# Shaping an antibody interface against a DUF4936 protein

The target was a DUF4936 domain-containing protein from Burkholderiales: MIDLYIYYQVREEHAPVLQGLVTGMQARLSQEHGVPGQLKRRPGSKDGMLTWMEVYPATPDGFQFALDSAVLDAGLPAWTAGPRHTEIFMDLPPCA

The starting binder was an antibody Fv: VH: QITLKESGPTLVKPTQTLTLTCTFSGFSLSASGIEVSWIRQPPGKALEWLASIEGDDYKRNNPSLKSRLTVTKDTSKNQVVLTMTNMDPVDTATYYCARFTLGSDLVIGMDVWGQGTLVTVSS VL: DIQMTQSPSSLSTSVGDRVTITCRASQGIKNNLAWYQQKPGKAPKLLIYAASNLQSGVASRFSGSGSGTDFTFTISSLQPEDVATYFCQQLLALPFTFGQGTKLEIK

Backbone model:
């Protein structure tokens, strides 16, 4: 199981519209794939830009493909400022 | 009162570059949630959205035309400029500029339009 | 690209009649839909935004409803000055596509 962390830049004036789109997309993905997404932001802003992060814990195989499709269906590219950056993590093994 | 007006050549030969200027008044391109968009309408056909730009140079482009379009601005003159390369007879259309507006948590759209300028592309 | 399909393509009706025009998106667009009026030789005019909100200065006989993929534009009582072509536009995803239009005439 891998955790996905996706971050990107958001213009402050687009943030209210984009938040509705991302949270709606995450609700649909949670219902369809059982992955409860989170949406976070970096504190503060710089030059009218925010940094947001989507978090998807314990994703099953194929989820990243489903997420990529959902991103396009939700129209996110029209409202983000630049590319989505994906970081992949997994749990550390238990101590022996 | 908010107005926009398109200016530029009305006749262009195939392969030439079209440059259109939108001059607007009654609003600032630097205001939050405000952009200027370009839209065209071939005679008797549907409207086609081309591009938009806002005061800090954030831009949106129609993906199918991205290699041919450039949008720039001069906020001190209240002007936005559309450049479209390699013109073809199928690009014959009325070209509009319009103000694109966002509300607090919703999209409003093209709420004020220029009168449009017909651009004919023929040899 | 999100395709916007309007129905009907043209409509002829009488002054005072209720007019209904529909717009269907090829995928869900939530409420990201605007309706425009375009009279011959004129630029479009925004009538309805976010599917159901009446633009300032627009007569109250105009209204919109719907969300997702199916949207309806209504003129409650047709007036002579309402002869025009009406367009929907989706504002969710690039390119921000328009419907093909509905030409409204009076019998």
């Amino acid at each position: 199981m891998i955790d996905l962390y996706i971050y990107y830049q958001v213009r402050e004036e687009h943030a209210p519209v984009l938040q509705g789109l991302v949270t709606g997309m995450q609700a649909r993905l949670s219902q369809e794939h059982g992955v409860p997404g989170q949406l976070k932001r970096r504190p503060g802003s710089k030059d009218g830009m925010l940094t947001w992060m989507e978090v998807y814990p314990a994703t099953p195989d194929g989820f990243q493909f489903a997420l990529d499709s959902a991103v396009l269906d939700a129209g996110l590219p029209a409202w983000t400022a630049g590319p989505r950056h994906t970081e992949i993590f997994m749990d550390l093994p238990p101590c022996a | 009162q908010i107005t926009l007006k398109e200016s530029g050549p009305t006749l262009v030969k195939p392969t030439q570059t079209l440059t259109l200027t939108c001059t607007f008044s009654g609003f600032s391109l630097s205001a939050s949630g405000i952009e200027v968009s370009w839209i065209r309408q071939p005679p008797g056909k549907a409207l086609e959205w081309l591009a938009s730009i806002e005061g800090d140079d954030y831009k949106r482009n129609n993906p199918s035309l991205k290699s041919r379009l450039t949008v720039t601005k001069d906020t001190s003159k209240n002007q936005v400029v559309l450049t479209m390369t390699n013109m073809d007879p199928v690009d014959t259309a009325t070209y509009y500029c319009a103000r694109f507006t966002l509300g607090s948590d919703l999209v409003i759209g093209m709420d004020v339009w220029g009168q449009g300028t017909l651009v004919t592309v023929s040899s | 690209d999100i395709q916007m399909t309007q129905s009907p393509s043209s409509l002829s009706t009488s002054v005072g009649d209720r007019v209904t025009i529909t717009c269907r998106a090829s995928q869900g667009i939530k409420n990201n839909l605007a309706w425009y009026q375009q009279k011959p030789g004129k630029a479009p005019k925004l009538l309805i935004y976010a599917a159901s909100n009446l633009q300032s200065g627009v007569a109250s006989r105009f209204s919109g409803s719907g969300s997702g993929t199916d949207f309806t534009f209504t003129i409650s009582s047709l007036q002579p000055e309402d002869v025009a072509t009406y367009f929907c536009q989706q504002l969710l995803a690039l390119p921000f596509t328009f419907g093909q239009g509905t030409k409204l005439e009076i019998k």

The site had a polar side, formed by Arg11 on a strand and the helical residues Glu12, Glu13 and His14. Its nonpolar side included Val17, Leu21, Ala74, Ala78 and Trp79, all in helices, and Gly75 in a loop.

Binder residues carry H: for the heavy chain or L: for the light chain, and target residues have no prefix. Numbering is sequential along each chain rather than by an antibody scheme. Every structure and effect on binding was computed, not measured experimentally. Each mutant was built on and compared with the current lead, initially the starting Fv.

## 1. L:N32F

L:Asn32, in CDR-L1, only grazed Leu21. Replacing it with phenylalanine greatly improved predicted binding, and the mutant became the current lead.

The ring lay against Val17, Leu21 and Trp79. L:Lys30 also settled against Leu21, while H:Arg60 lost its packing with Trp79. The gain probably came from covering a hydrophobic patch that the small, polar asparagine had hardly reached.

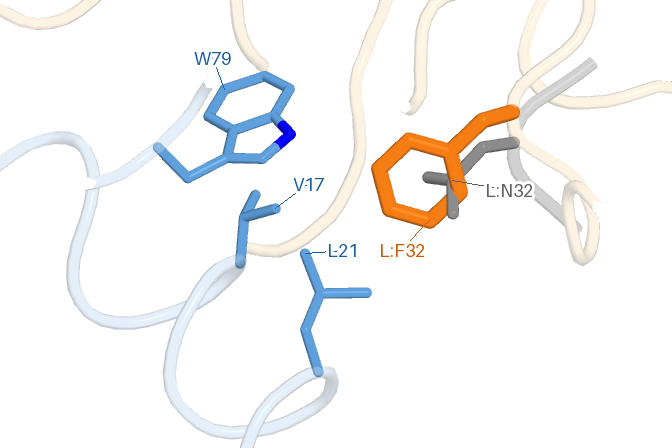
L:N32F is shown with Val17, Leu21 and Trp79, with the old side chain gray, the new one orange and target residues blue. Each close-up shows one of several predicted models, with close polar atoms joined by dashes; the discussion ignores those that don't recur across predictions.

## 2. H:E35T/H:L102K

H:Glu35 in CDR-H1 made slight contact with His14, and H:Leu102 in CDR-H3 rested against Trp79. Predicted binding was sharply reduced, so neither mutation was kept.

The threonine had no steady target contact. The lysine lay along His14 and Trp79 and hydrogen-bonded to the Glu13 backbone. Placing a charge beside Trp79 may have cost more in lost hydration than these contacts repaid, although either mutation could have been responsible.

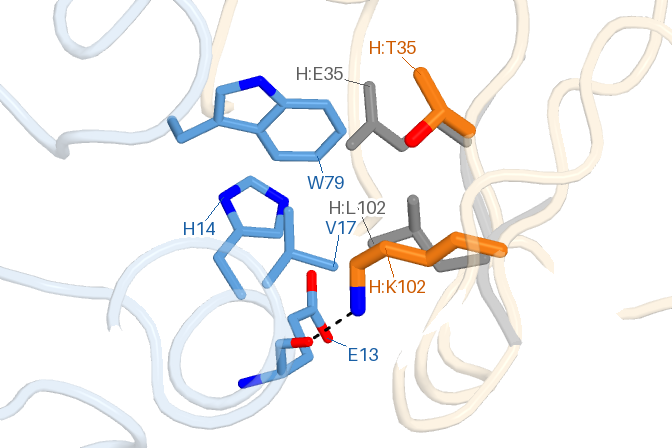
H:E35T/H:L102K is shown with Glu13, His14, Val17 and Trp79.

## 3. H:G33K/L:A93S

H:Gly33 in CDR-H1 just reached Glu13, while L:Ala93 in CDR-L3 brushed Gly75 and Ala78. The pair improved predicted binding, and both mutations entered the current lead.

H:Lys33 formed a backbone hydrogen bond with Glu13. L:Ser93 made only faint contact with Leu72, Gly75 and Ala78, and L:Gln27 lost its hydrogen bond to the Asp73 backbone. The new bond may have helped, but the two mutations' contributions were not separated.

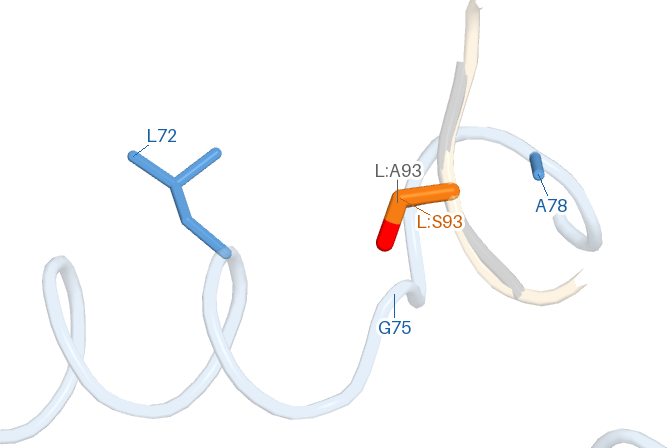
L:A93S is shown with Leu72, Gly75 and Ala78.

## 4. H:R60W

H:Arg60, in CDR-H2, hydrogen-bonded to His14 and the Ala78 backbone. With tryptophan there, predicted binding was essentially unchanged, and the current lead kept arginine.

The tryptophan fitted against Arg11, His14 and Ala78 and hydrogen-bonded to the Thr80 backbone. Nearby, H:Tyr58 gained contact with Met49 but lost its packing with His14 and its own bond to Thr80. H:Glu35 also came close to the like-charged Glu13. Gains and losses apparently cancelled.

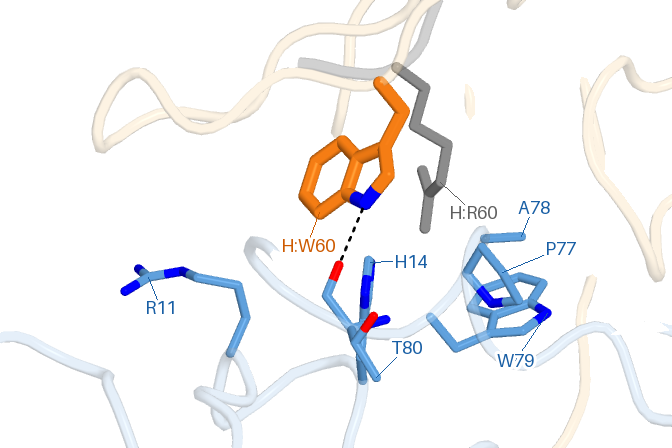
H:R60W is shown with Arg11, His14, Pro77, Ala78, Trp79 and Thr80.

## 5. H:K33R/H:E35Y

In the current lead, H:Lys33 had its backbone bond with Glu13, and H:Glu35 hydrogen-bonded to His14. This mutant showed greatly reduced predicted binding and was dropped.

The tyrosine hydrogen-bonded to Glu13 and His14, but the arginine scarcely reached Glu13. H:Asp56 lost its salt bridge to Arg11, and H:Tyr58 its packing with His14. The bulkier pair may have disturbed neighboring contacts that were worth more than the added bond.

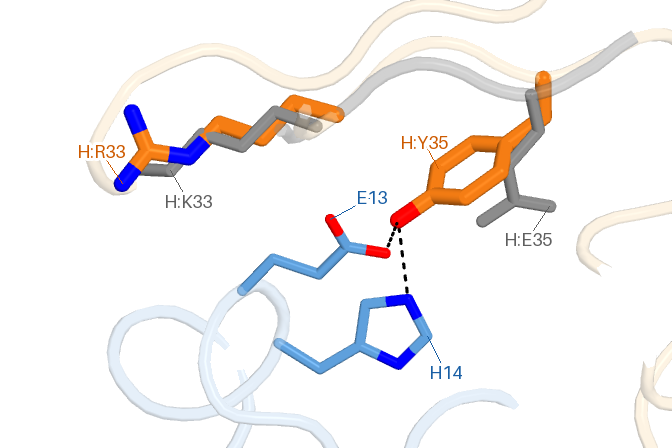
H:K33R/H:E35Y is shown with Glu13 and His14.

## 6. L:L92G

L:Leu92, in CDR-L3, nestled against Leu21, Ala74 and Gly75 and made a backbone hydrogen bond with Trp79. Glycine reduced predicted binding severely, so leucine stayed.

The mutant could not be placed reliably on the target, leaving its contacts unknown. Removing the side chain presumably sacrificed hydrophobic packing, and glycine's flexibility may also have loosened the backbone that bonded to Trp79.

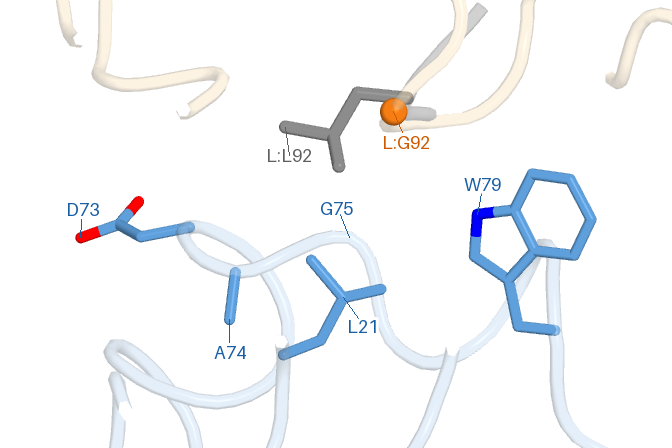
L:L92G is shown with Leu21, Asp73, Ala74, Gly75 and Trp79.

## 7. H:D56E

H:Asp56 in CDR-H2 formed a salt bridge with Arg11. Lengthening it to glutamate left predicted binding about the same, and the mutation was not adopted.

The glutamate leaned against Arg11 without forming the bridge. This suggested that the ion pair contributed little, as is common where water competes for both charges.

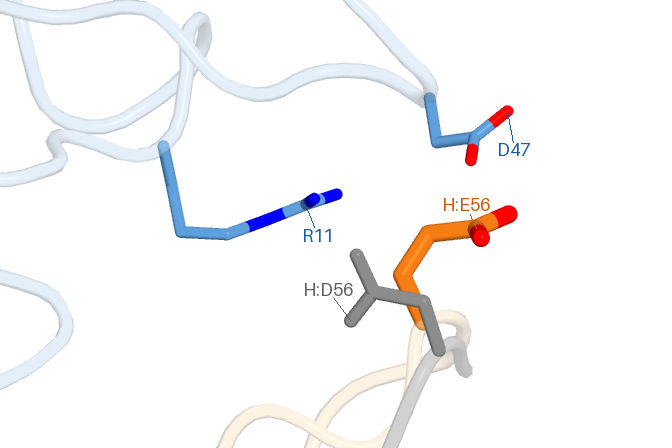
H:D56E is shown with Arg11 and Asp47.

## 8. H:E54Q/L:S93T

H:Glu54 in CDR-H2 lay against Arg11 and formed a salt bridge with it, but also sat near the negative Glu13. L:Ser93 skimmed Leu72, Gly75 and Ala78. Predicted binding was reduced, and the current lead stood.

The glutamine stayed against Arg11 and hydrogen-bonded to both Arg11 and Glu13, while the threonine kept serine's faint contacts. Perhaps the new bonds did not repay the loss of the salt bridge, or the branched threonine suited its loop poorly.

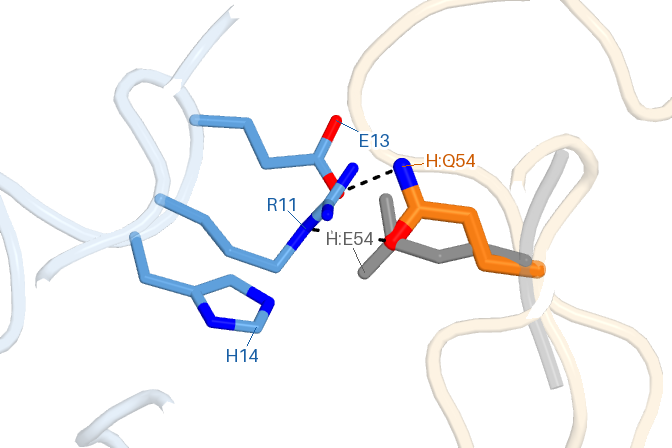
H:E54Q is shown with Arg11, Glu13 and His14.

## 9. H:E54R/H:L102R

Arginine replaced both H:Glu54, a salt-bridge partner of Arg11, and H:Leu102, which contacted Trp79. A large reduction in predicted binding followed, and both mutations were discarded.

No dependable model of the complex emerged. Judging from the current lead, one arginine would have faced the positive Arg11 and the other would have brought charge into a hydrophobic contact. Either could have hurt.

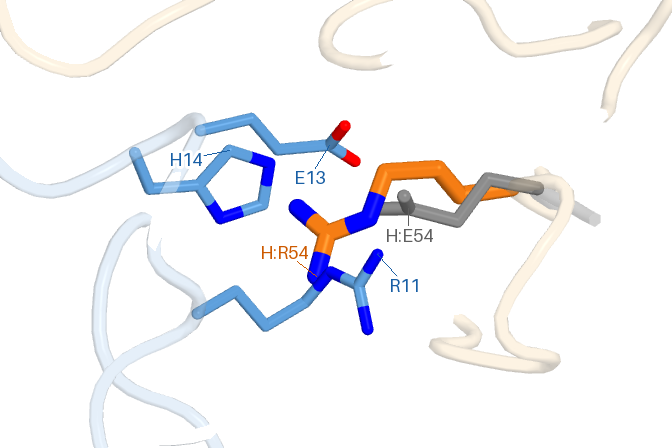
H:E54R, laid onto the current lead's pose, is shown with Arg11, Glu13 and His14.

## 10. H:L102S/H:D105M

Both positions lay in CDR-H3, where H:Leu102 met Trp79 and H:Asp105 lightly touched Pro16 and Val17. Predicted binding was strongly reduced, and the mutant was set aside.

The serine made no lasting target contact, and the methionine remained as peripheral as the aspartate. Lost packing against Trp79 was the likeliest cause. Lysine, arginine and serine at this position all accompanied large losses, though always alongside a second mutation.

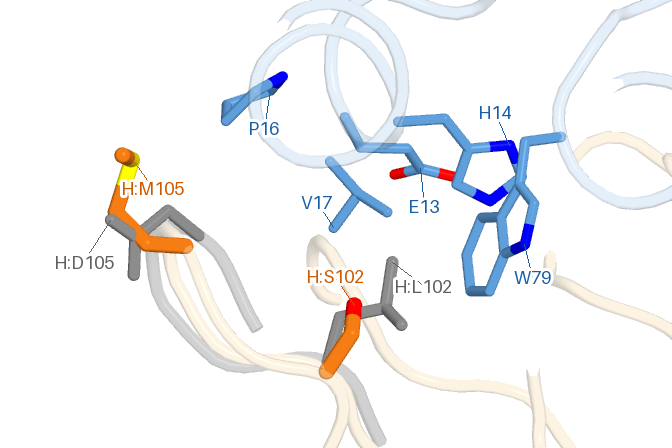
H:L102S/H:D105M is shown with Glu13, His14, Pro16, Val17 and Trp79.

## 11. L:Q27H

L:Gln27 in CDR-L1 had only glancing contact with Leu72 and Asp73. Histidine left predicted binding effectively unchanged and was not carried forward.

The new side chain found no consistent partner on the target. This position at the rim probably had little to lose.

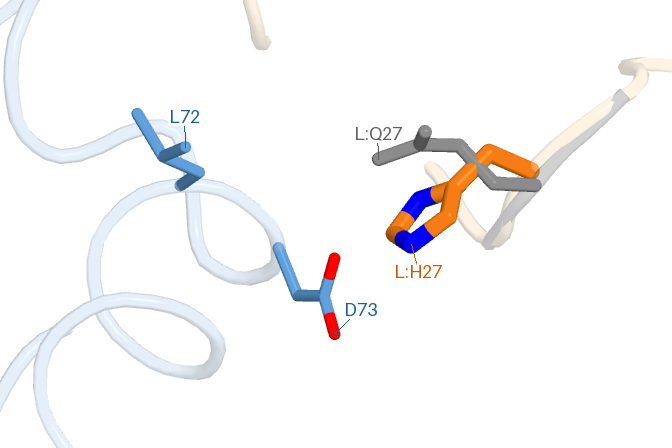
L:Q27H is shown with Leu72 and Asp73.

## 12. H:R60W/L:Q27I

H:Arg60 bonded to His14 and the Ala78 backbone, while L:Gln27 bordered Leu72 and Asp73. Changing both made no appreciable difference to predicted binding, so the current lead was retained.

The tryptophan reproduced its contacts from mutant 4, with the same rearrangements around it. The isoleucine only grazed Asp73, and L:Leu92 lost its packing with Gly75. Again, one set of contacts seemed to replace another of similar value.

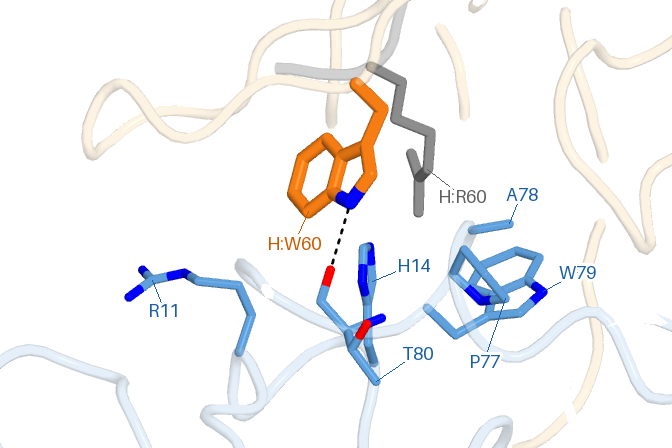
H:R60W in the double mutant is shown with Arg11, His14, Pro77, Ala78, Trp79 and Thr80.

## 13. H:E54M/L:S93A

Methionine replaced H:Glu54, which paired with Arg11 close to Glu13. L:Ser93, loosely touching Leu72, Gly75 and Ala78, reverted to alanine. Predicted binding was roughly unchanged, and neither mutation was kept.

The methionine lay against Arg11 and His14, and the alanine brushed Gly75 and Ala78. H:Tyr58 and H:Arg60 lost their respective packing and hydrogen bond with His14, and L:Leu92 its packing with Gly75. Nonpolar contact and relief of the repulsion from Glu13 may have offset these losses and the missing salt bridge.

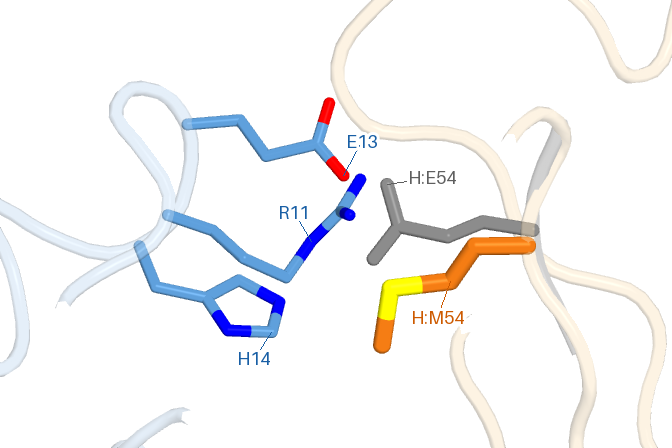
H:E54M is shown with Arg11, Glu13 and His14.

## 14. H:E54L/H:T101G

H:Glu54 still bridged to Arg11 beside Glu13, whereas H:Thr101 in CDR-H3 had no stable target contact. Predicted binding was improved, and this mutant became the current lead.

The leucine fitted against Arg11, Glu13 and His14. H:Lys33 exchanged its backbone bond for packing against Glu13 and a salt bridge with Glu12, while H:Asp56 lost its bridge to Arg11. The glycine made no steady contact, but its neighbor H:Phe100 now pressed against Trp79.

Leucine plausibly covered the carbon-rich parts of the polar side chains without repelling Glu13, and glycine may have let CDR-H3 settle closer. Neither was tested alone, so the credit belonged to the pair.

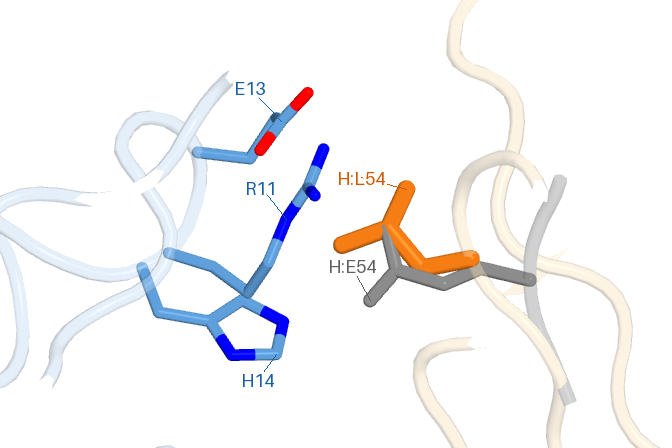
H:E54L is shown with Arg11, Glu13 and His14.

## 15. H:L106Y/L:F32N

H:Leu106 in CDR-H3 hardly reached Val17. L:Phe32, here returned to asparagine, covered Val17, Leu21 and Trp79. The combination reduced predicted binding and was not kept.

The tyrosine remained in marginal contact with Val17. The asparagine only skimmed Leu21, and L:Lys30 lost its packing there too. Taken with mutant 1, this pointed to removal of the phenylalanine ring as the likely cause.

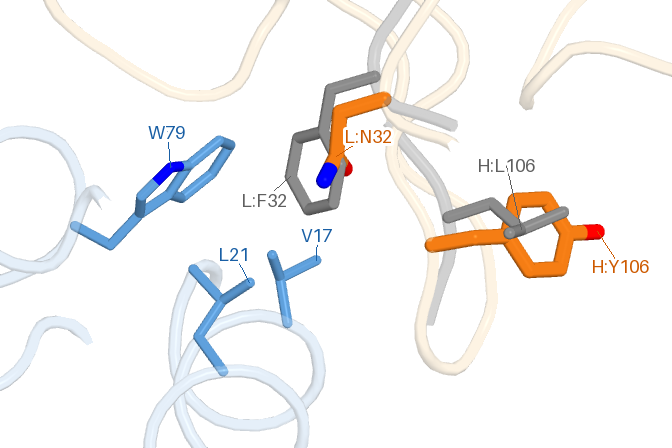
H:L106Y/L:F32N is shown with Val17, Leu21 and Trp79.

## The final design

Mutant 14 was the best overall, with predicted binding greatly improved over the start and a confidently modelled interface. It carried H:G33K/H:E54L/H:T101G/L:N32F/L:A93S.

Its sequence was: VH: QITLKESGPTLVKPTQTLTLTCTFSGFSLSASKIEVSWIRQPPGKALEWLASILGDDYKRNNPSLKSRLTVTKDTSKNQVVLTMTNMDPVDTATYYCARFGLGSDLVIGMDVWGQGTLVTVSS VL: DIQMTQSPSSLSTSVGDRVTITCRASQGIKNFLAWYQQKPGKAPKLLIYAASNLQSGVASRFSGSGSGTDFTFTISSLQPEDVATYFCQQLLSLPFTFGQGTKLEIK

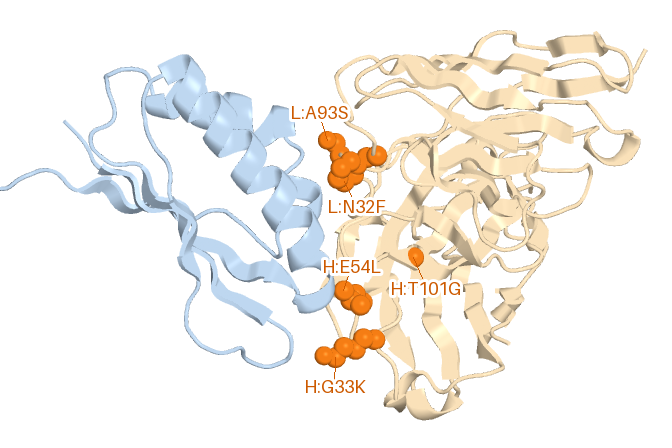
The final complex is shown with the target pale blue, the binder pale orange and the side chains that differ from the start as orange spheres.

## What this target wants from a binder

Above all, the predictions favored hydrophobic cover over Val17, Leu21 and Trp79. Single mutations supported an aromatic ring at L:32 and leucine at L:92, while paired mutations suggested keeping leucine at H:102. H:Phe100 and H:Val107 completed that cover, and L:Leu94 and L:Phe96 contacted Ala78, though these four were never varied.

On the polar side, the favored combination had leucine at H:54 against Arg11, Glu13 and His14, lysine at H:33 near Glu12, and glutamate at H:35 bonded to His14, together with glycine at H:101. All of this evidence came from paired mutations. H:56, H:60 and L:27 tolerated the replacements tried, without benefit.

The predictions argued against stripping the side chain from L:92 or leaving a small polar residue at L:32. Less directly, they disfavored charged or small polar residues at H:102, arginine or glutamine at H:54, and replacing H:Glu35. Extra hydrogen bonds were an unreliable guide, since several mutants gained them and still lost predicted binding.